# Minibinder against methylated-DNA--protein-cysteine methyltransferase

The binder covers a patch of a Bacillota methylated-DNA--protein-cysteine methyltransferase formed by a loop and strands near the N-terminus, a helix near the C-terminus and the end of another helix. Structures and outcomes here are model predictions, and experiments might show something different.

Target sequence: MKRKVFSTPIGWIKITEDQGSLVKLELLKHKEDHSQDSLLLKEAEKQLKSYLKGDLKKFNLPVKFNGTDFQEKVWKDLQTIPYGQTRSYKQVAQRICNEKASRAVGGANNKNPLPIIVPCHRVVGSSGNLIGYRLGLSIKKELLALEGIEL

Starting binder, 64 residues: MSELFRGKSPEAIARFLRIGRSIAEQMRSAVARAREQDNPESLREMFEVLARRARRALRRLRRN

Structure prediction before any mutation:
């Protein structure tokens, strides 16, 4: 596996690649000094920086999921939520044909291995309330605001 | 100040002020995060992001 660490407006980001696909995105509390380059990792850094500036609205990066069938259905549905729009947990559950699974969708959403790139921040409660986020509610609110969504 | 909001709907004014409050909150959060992480570059980058949001909000208000 290869990893790249770089500074962004929301802090230190580490991106992990496995055999030509992105597999993990993390926010780090401290800079890590062991950073690698590849064509994919350089492109991921470029797109993430462009998104966080407000210039990029759709990621074009190869990703690979390694979750349960249910988790992967949720993560793939997240990829269909357009920039500047939201879905409720119930709407995601309905779209994957399991409308009673809203809480389980929340669990899968919180285990998203590639936050930001796979837009789990765009899933909110039915009244627009922020329930949870892997990178923290402050970051979720900042990403929504970047996209013009003020909650 | 009266010139900035002249002829604007209450909704347009409220949206503009909500964005201003959001920017202030994000700046405070960014300062705290940069101090915790000893990462002044991150703060500089967020300042540029927030400045762009402020300019966009002004352009949107002026179009009405």
């Amino acid at each position: 596996m290869k990893r790249k660490v770089f500074s962004t407006p929301i802090g230190w980001i580490k991106i992990t690649e496995d055999q030509g696909s992105l597999v993990k995105l993390e926010l780090l509390k401290h800079k890590e000094d062991h950073s690698q380059d590849s064509l994919l990792l350089k492109e991921a850094e470029k797109q993430l920086k462009s998104y966080l500036k407000g210039d990029l609205k759709k990621f074009n990066l190869p990703v690979k999921f390694n979750g349960t069938d249910f988790q992967e259905k949720v993560w793939k549905d997240l990829q269909t939520i357009p920039y500047g729009q939201t879905r409720s947990y119930k709407q995601v559950a309905q779209r994957i044909c399991n409308e009673k699974a809203s809480r389980a969708v929340g669990g899968a959403n919180n285990k998203n291995p590639l936050p930001i790139i796979v837009p789990c921040h765009r899933v909110v409660g039915s009244s627009g309330n922020l329930i949870g986020y892997r990178l923290g509610l402050s970051i979720k609110k900042e990403l929504l605001a970047l996209e013009g969504i003020e909650l | 100040m009266s010139e900035l909001f002249r002829g604007k709907s209450p909704e347009a004014i409220a949206r503009f002020l909500r964005i201003g409050r959001s920017i202030a909150e994000q700046m405070r959060s960014a300062v705290a995060r940069a101090r915790e992480q000893d990462n002044p570059e991150s703060l500089r980058e967020m300042f540029e992001v927030l400045a762009r949001r402020a300019r966009r909000a002004l352009r949107r208000l002026r179009r009405n």

The binder's first helix lies along target Ser138 to Glu150, and its second crosses the Thr8 to Gly11 loop toward Asp55. Each candidate is made from the running best, initially the starting design. Mutations always refer to the binder.

Candidate 1. R33L, E45A and R53M are predicted to make binding far worse. No reliable pose emerges. Binder Arg33 and Arg53 form salt bridges with target Glu142 and Glu150, while binder Glu45 hydrogen-bonds to the Thr8 backbone. The nonpolar replacements can supply none of these bonds.

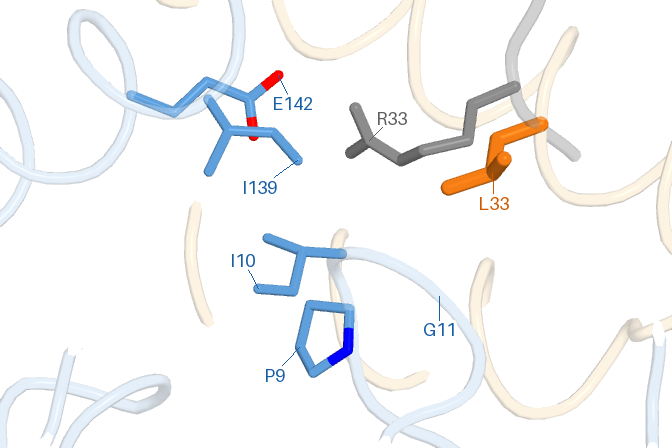
R33L near target Pro9, Ile10 and Glu142, with the old side chain gray, the new one orange and target residues blue. In every panel, a dashed line is a polar contact in that particular model; only those that persist from model to model count as bonds in the text.

Candidate 2. For S42T, M46F and R53Y, the prediction is much reduced binding. The binder's placement becomes uncertain. Its Ser42 hydrogen-bonds to the backbone of target Thr8, Pro9 and Gly11, and its Met46 rests on Pro9. Bulkier side chains may crowd this loop, and tyrosine also gives up the Glu150 salt bridge.

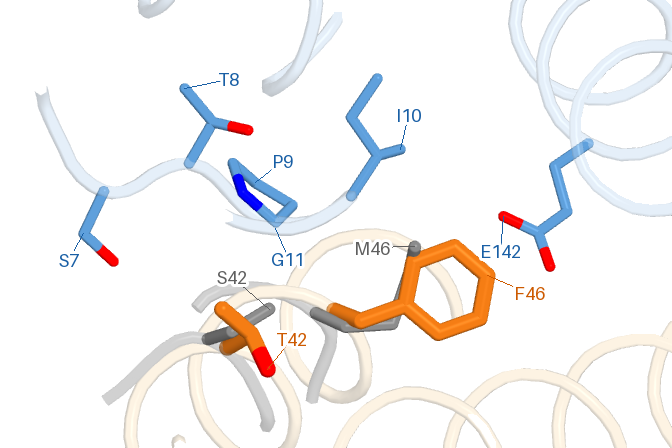
S42T and M46F beside target Thr8, Pro9 and Gly11.

Candidate 3. Variant E45F, R52E, R53V shows a large loss in computed affinity. The model cannot settle on a complex. Binder Arg52 normally pairs with target Asp55 and bonds to the Lys53 backbone, so glutamate would put like charges together. Valine removes the neighbouring bridge to Glu150.

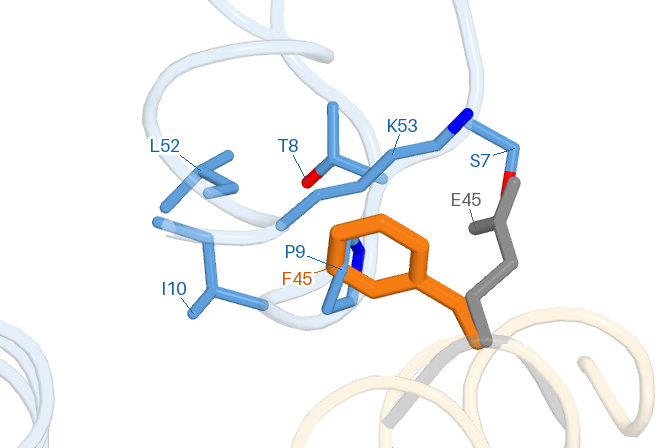
E45F overlaid on the earlier pose, near target Ser7, Thr8 and Pro9.

Candidate 4. With S22Y, E25P and Q26K in place, the target is predicted to be engaged far worse than by the running best. Docking is unresolved. The original residues bond to target Glu150, Lys141 and the Glu142 backbone, respectively. Proline cannot form a salt bridge and may also distort the first helix.

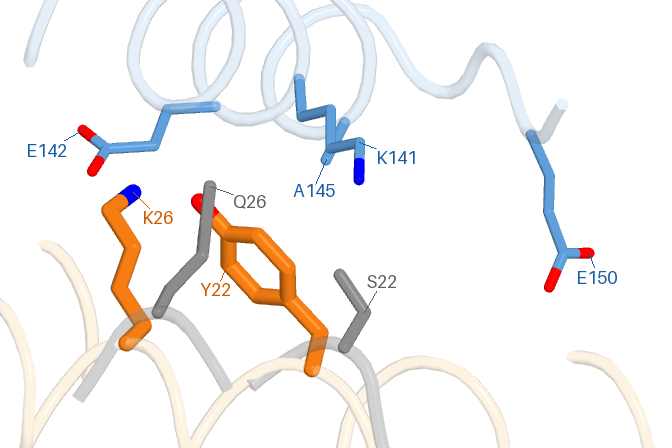
S22Y and Q26K facing target Lys141, Glu142 and Glu150.

Candidate 5. Relative to the running best, I19H, E25D and E45V seem to strongly disfavor the modelled complex. No dependable pose remains. Histidine changes the packing of binder Ile19 on target Glu150, the shorter aspartate may fall short of Lys141, and valine is a poor helix former.

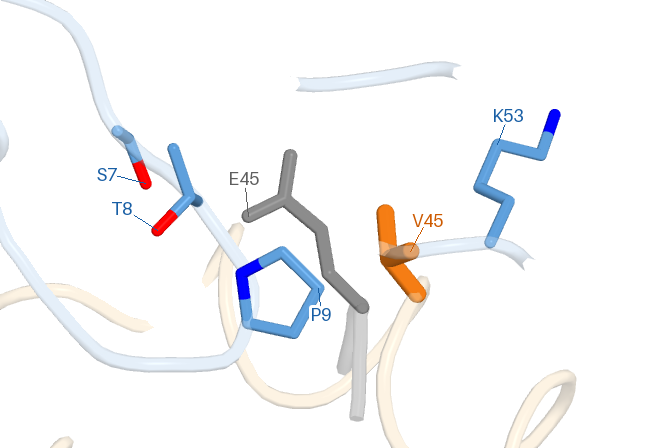
E45V near target Ser7, Thr8 and Pro9.

Candidate 6. S22Y, E45V and R52Q make the binder's predicted binding much weaker. Its position on the target is unclear. Glutamine can still donate hydrogen bonds but has no charge to offer target Asp55, and tyrosine may be too large for the serine's place beside Glu150.

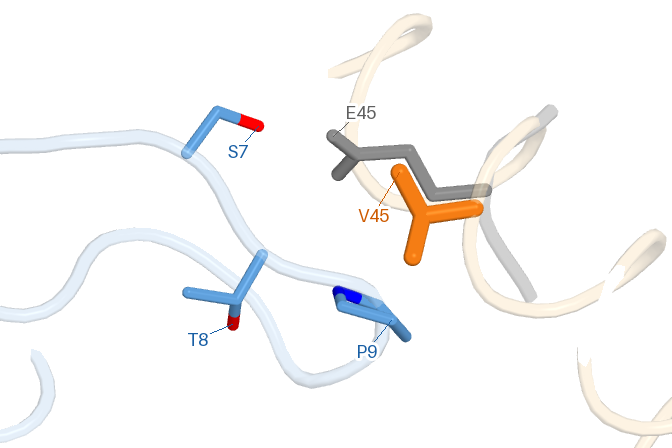
E45V superimposed on the earlier pose, with target Ser7, Thr8 and Pro9.

Candidate 7. The predicted call on N39L, E45T and R53N is sharply reduced binding. There is no trustworthy complex to inspect. Binder Asn39 lies against target Trp12 and Glu45 against Thr8 and Pro9. Both contacts could change, while asparagine lacks the length and charge that Arg53 brings to target Glu150.

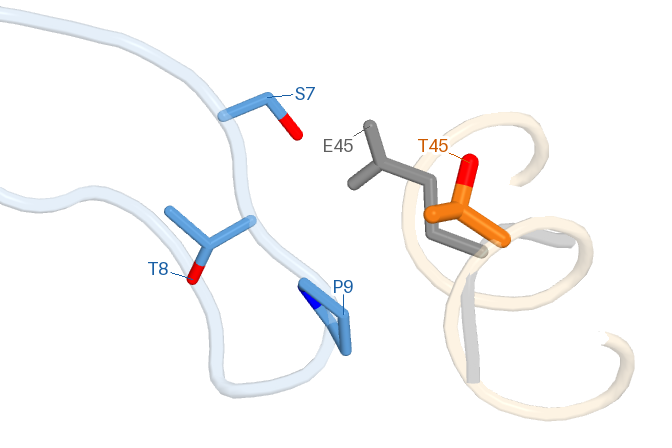
E45T placed on the earlier pose, beside target Ser7, Thr8 and Pro9.

Candidate 8. Variant R33S, N39R, E41Q loses a great deal of predicted affinity. It finds no convincing pose. Binder Glu41 only grazes target Ser7, so the other mutations are likelier causes. Serine is probably too short to link target Ile10 and Glu142 as Arg33 does, and arginine adds bulk beside Trp12.

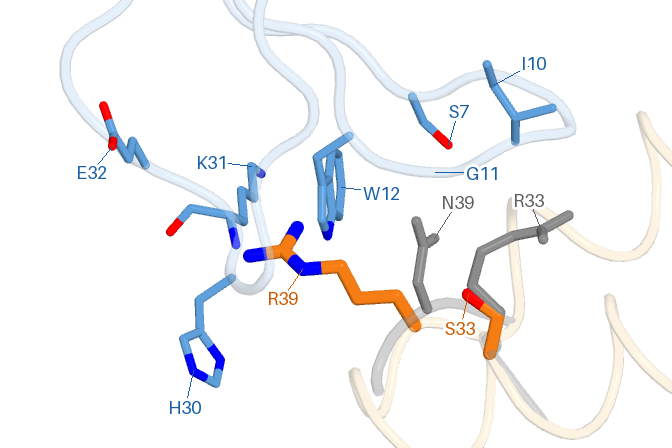
R33S and N39R laid onto the earlier pose, near target Ser7, Ile10 and Trp12.

Candidate 9. With E25Y, Q37M and R53M, modelled engagement falls far below that of the running best. The pose is indeterminate. The mutations remove the charges that pair with target Lys141 and Glu150, along with the amide through which binder Gln37 bonds to the Leu28 backbone.

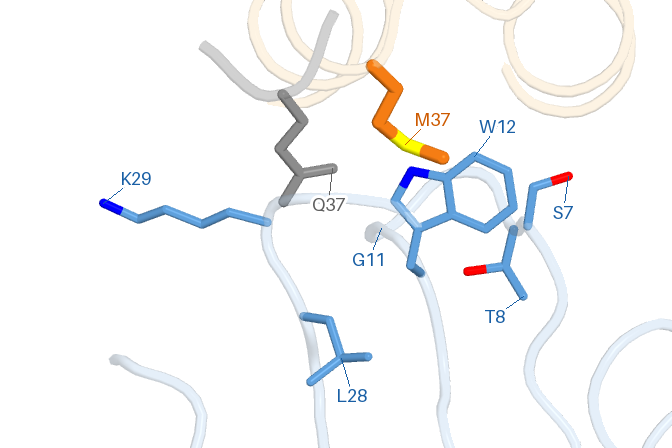
Q37M near target Trp12, Leu28 and Lys29.

Candidate 10. E25D, R33N and R52E seem to weigh heavily against complex formation in the prediction. The model offers no firm placement. Each alters a salt bridge, shortening the partner of target Lys141, neutralizing that of Glu142 and reversing that of Asp55. Their separate costs are unknown.

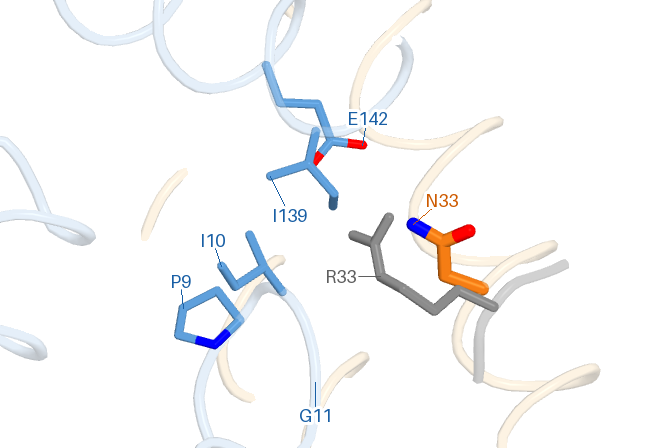
R33N beside target Pro9, Ile10 and Glu142.

Candidate 11. Q26N, A32R and E45M are predicted to make the binder bind better. Binder Met45 trades a hydrogen bond to the Thr8 backbone for packing across target Ser7, Thr8 and Pro9, which may suit its long, flexible, nonpolar chain. Asn26 still touches target Glu142 without bonding to its backbone, and Arg32 makes no lasting contact. Hydrogen bonds from binder Ser29 to Glu142 and from Arg33 to Pro9 also go. No single mutation can take the credit, and all three enter the running best.

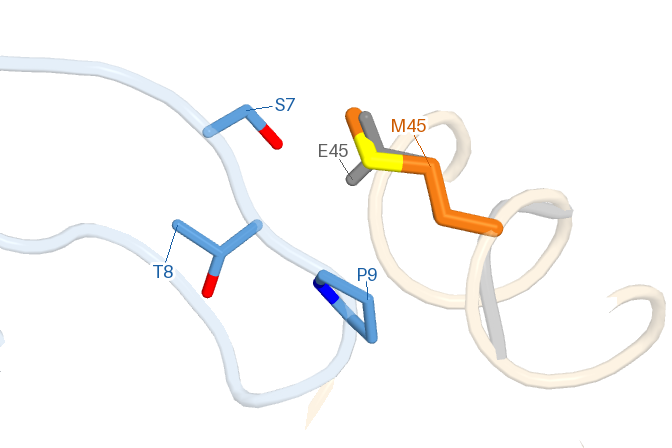
E45M alongside target Ser7, Thr8 and Pro9.

Candidate 12. For N26D, N39K and R52K, the computed verdict is reduced binding. The pose shifts. Binder Asp26 gains a salt bridge to target Lys141, but Glu25 loses its own, and the new charge sits close to target Glu142. Lys39 gives up Trp12 packing and a Ser7 hydrogen bond. Lys52 only brushes target Gly54, suggesting that positive charge alone does not replace arginine. New hydrogen bonds elsewhere apparently fail to compensate.

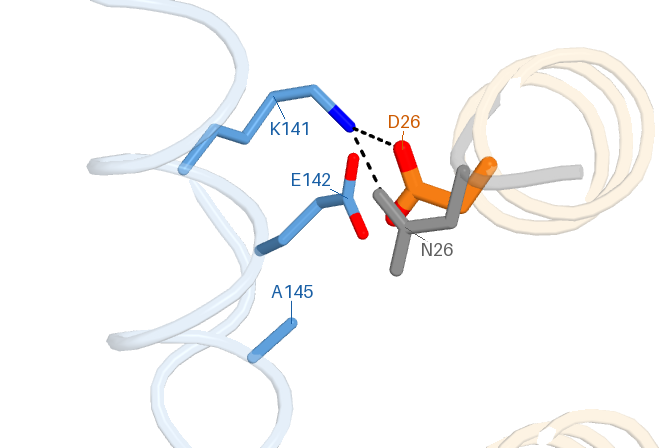
N26D near target Lys141, Glu142 and Ala145.

Candidate 13. Variant A30N, Q37W, R56M shows a steep drop in predicted affinity. Binder Trp37 lies on target Leu27 and Lys29, losing glutamine's Trp12 contact and Leu28 backbone bond. Binder Arg33 also leaves Ile10, and Asn39 loses its bond to Ser7. These losses may outweigh new bonds from Asn30 and Ser29 to target Glu142. Position 56 has no stable contact either way.

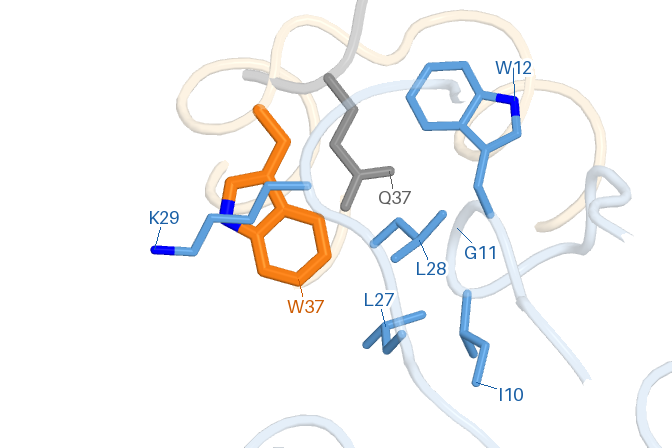
Q37W among target Trp12, Leu27, Leu28 and Lys29.

Candidate 14. With S29H, Q37V and M46L, the target is expected to be engaged far less well. Binder His29 touches target Ser138 without serine's hydrogen bond, and Val37 keeps only the Lys29 contact. Leu46 still sits on Pro9, and Val49 gains a contact with Lys53, but Arg33 no longer bonds to the Ile10 backbone. The lost hydrogen bonds are a plausible cause.

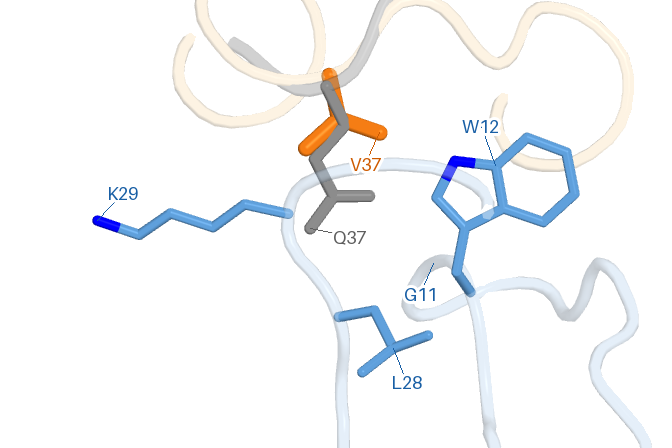
Q37V near target Trp12, Leu28 and Lys29.

Candidate 15. Relative to the running best, E36R, Q37M and S42F seem to strongly disfavor the predicted complex. No credible pose is found. Phenylalanine cannot reproduce serine's bonds to the target loop and may collide with it. Methionine lacks the amide for Leu28, and binder Arg36 would bring positive charge near target Lys29.

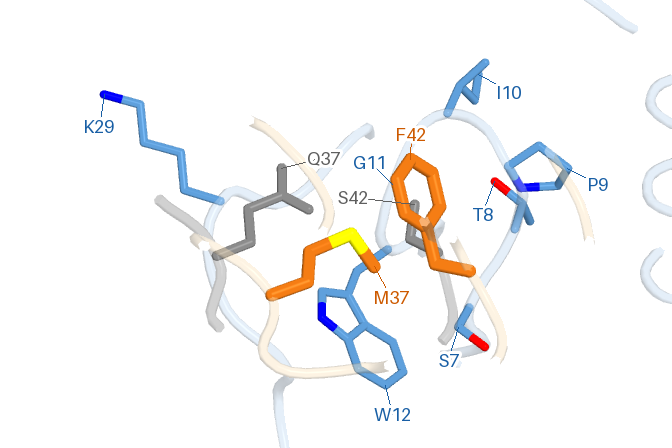
S42F and Q37M near target Thr8, Pro9, Trp12 and Lys29.

Candidate 16. D38G, R60E and R63A give the binder better predicted binding. None of these positions steadily touches the target, before or after. Elsewhere, binder Arg18 and Ser22 pick up contacts with target Glu150, and Arg33 packs against Ile139. Loop flexibility or altered overall charge might be responsible, but direct contacts do not explain the gain. This becomes the running best.

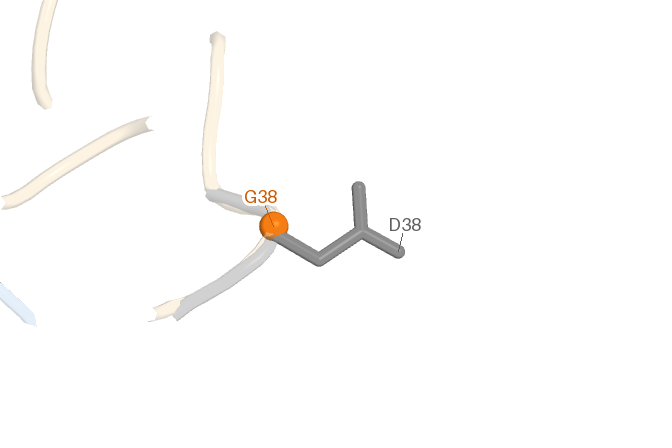
D38G, with no target residue close enough to draw.

Candidate 17. L4I, G20R and A54K are predicted to do essentially nothing to binding. These sites stay clear of the target, and binder Arg33 loses its Ile139 contact at little apparent cost. The mutations are not kept.

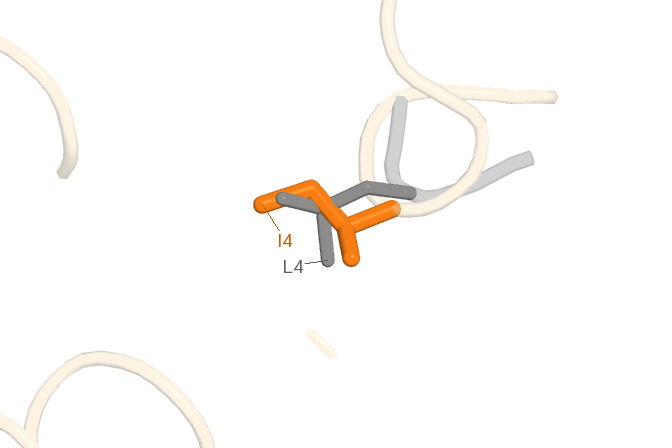
L4I, with no target residue near enough to show.

The best design overall is candidate 16, carrying Q26N, A32R, D38G, E45M, R60E and R63A. It is predicted to bind far better than the start, with a confidently modelled interface.

Final binder sequence: MSELFRGKSPEAIARFLRIGRSIAENMRSAVRRAREQGNPESLRMMFEVLARRARRALRELRAN

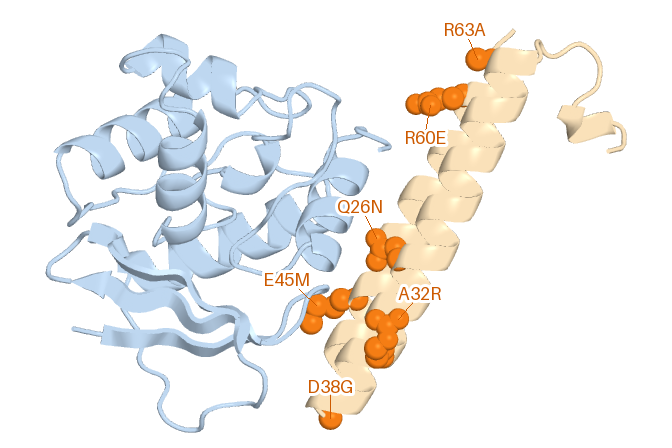
The final complex, with the target pale blue, the binder pale orange and side chains that differ from the start as orange spheres.

The predictions favor complementary charges around the site: binder Glu25 for target Lys141, and arginines at 33, 52 and 53 for Glu142, Asp55 and Glu150. At the target's Thr8 to Gly11 loop, they favor a small hydrogen-bonding serine at 42 and nonpolar packing from Met45, Met46 and Val49. Amides at 37 and 39 cover target Trp12 while bonding to the Leu28 backbone and Ser7. Along the first helix, Ser22 and Ser29 supply compact hydrogen-bond partners for target Glu150 and Ser138, Arg18 and Ile19 pack on Glu150, and a neutral Asn26 rests against Glu142.

Since every mutation comes in a group, these preferences are inferences. The predictions argue against removing or reversing the salt bridges, enlarging Ser42, replacing Gln37 with a hydrophobic residue, or placing an acid beside target Glu142.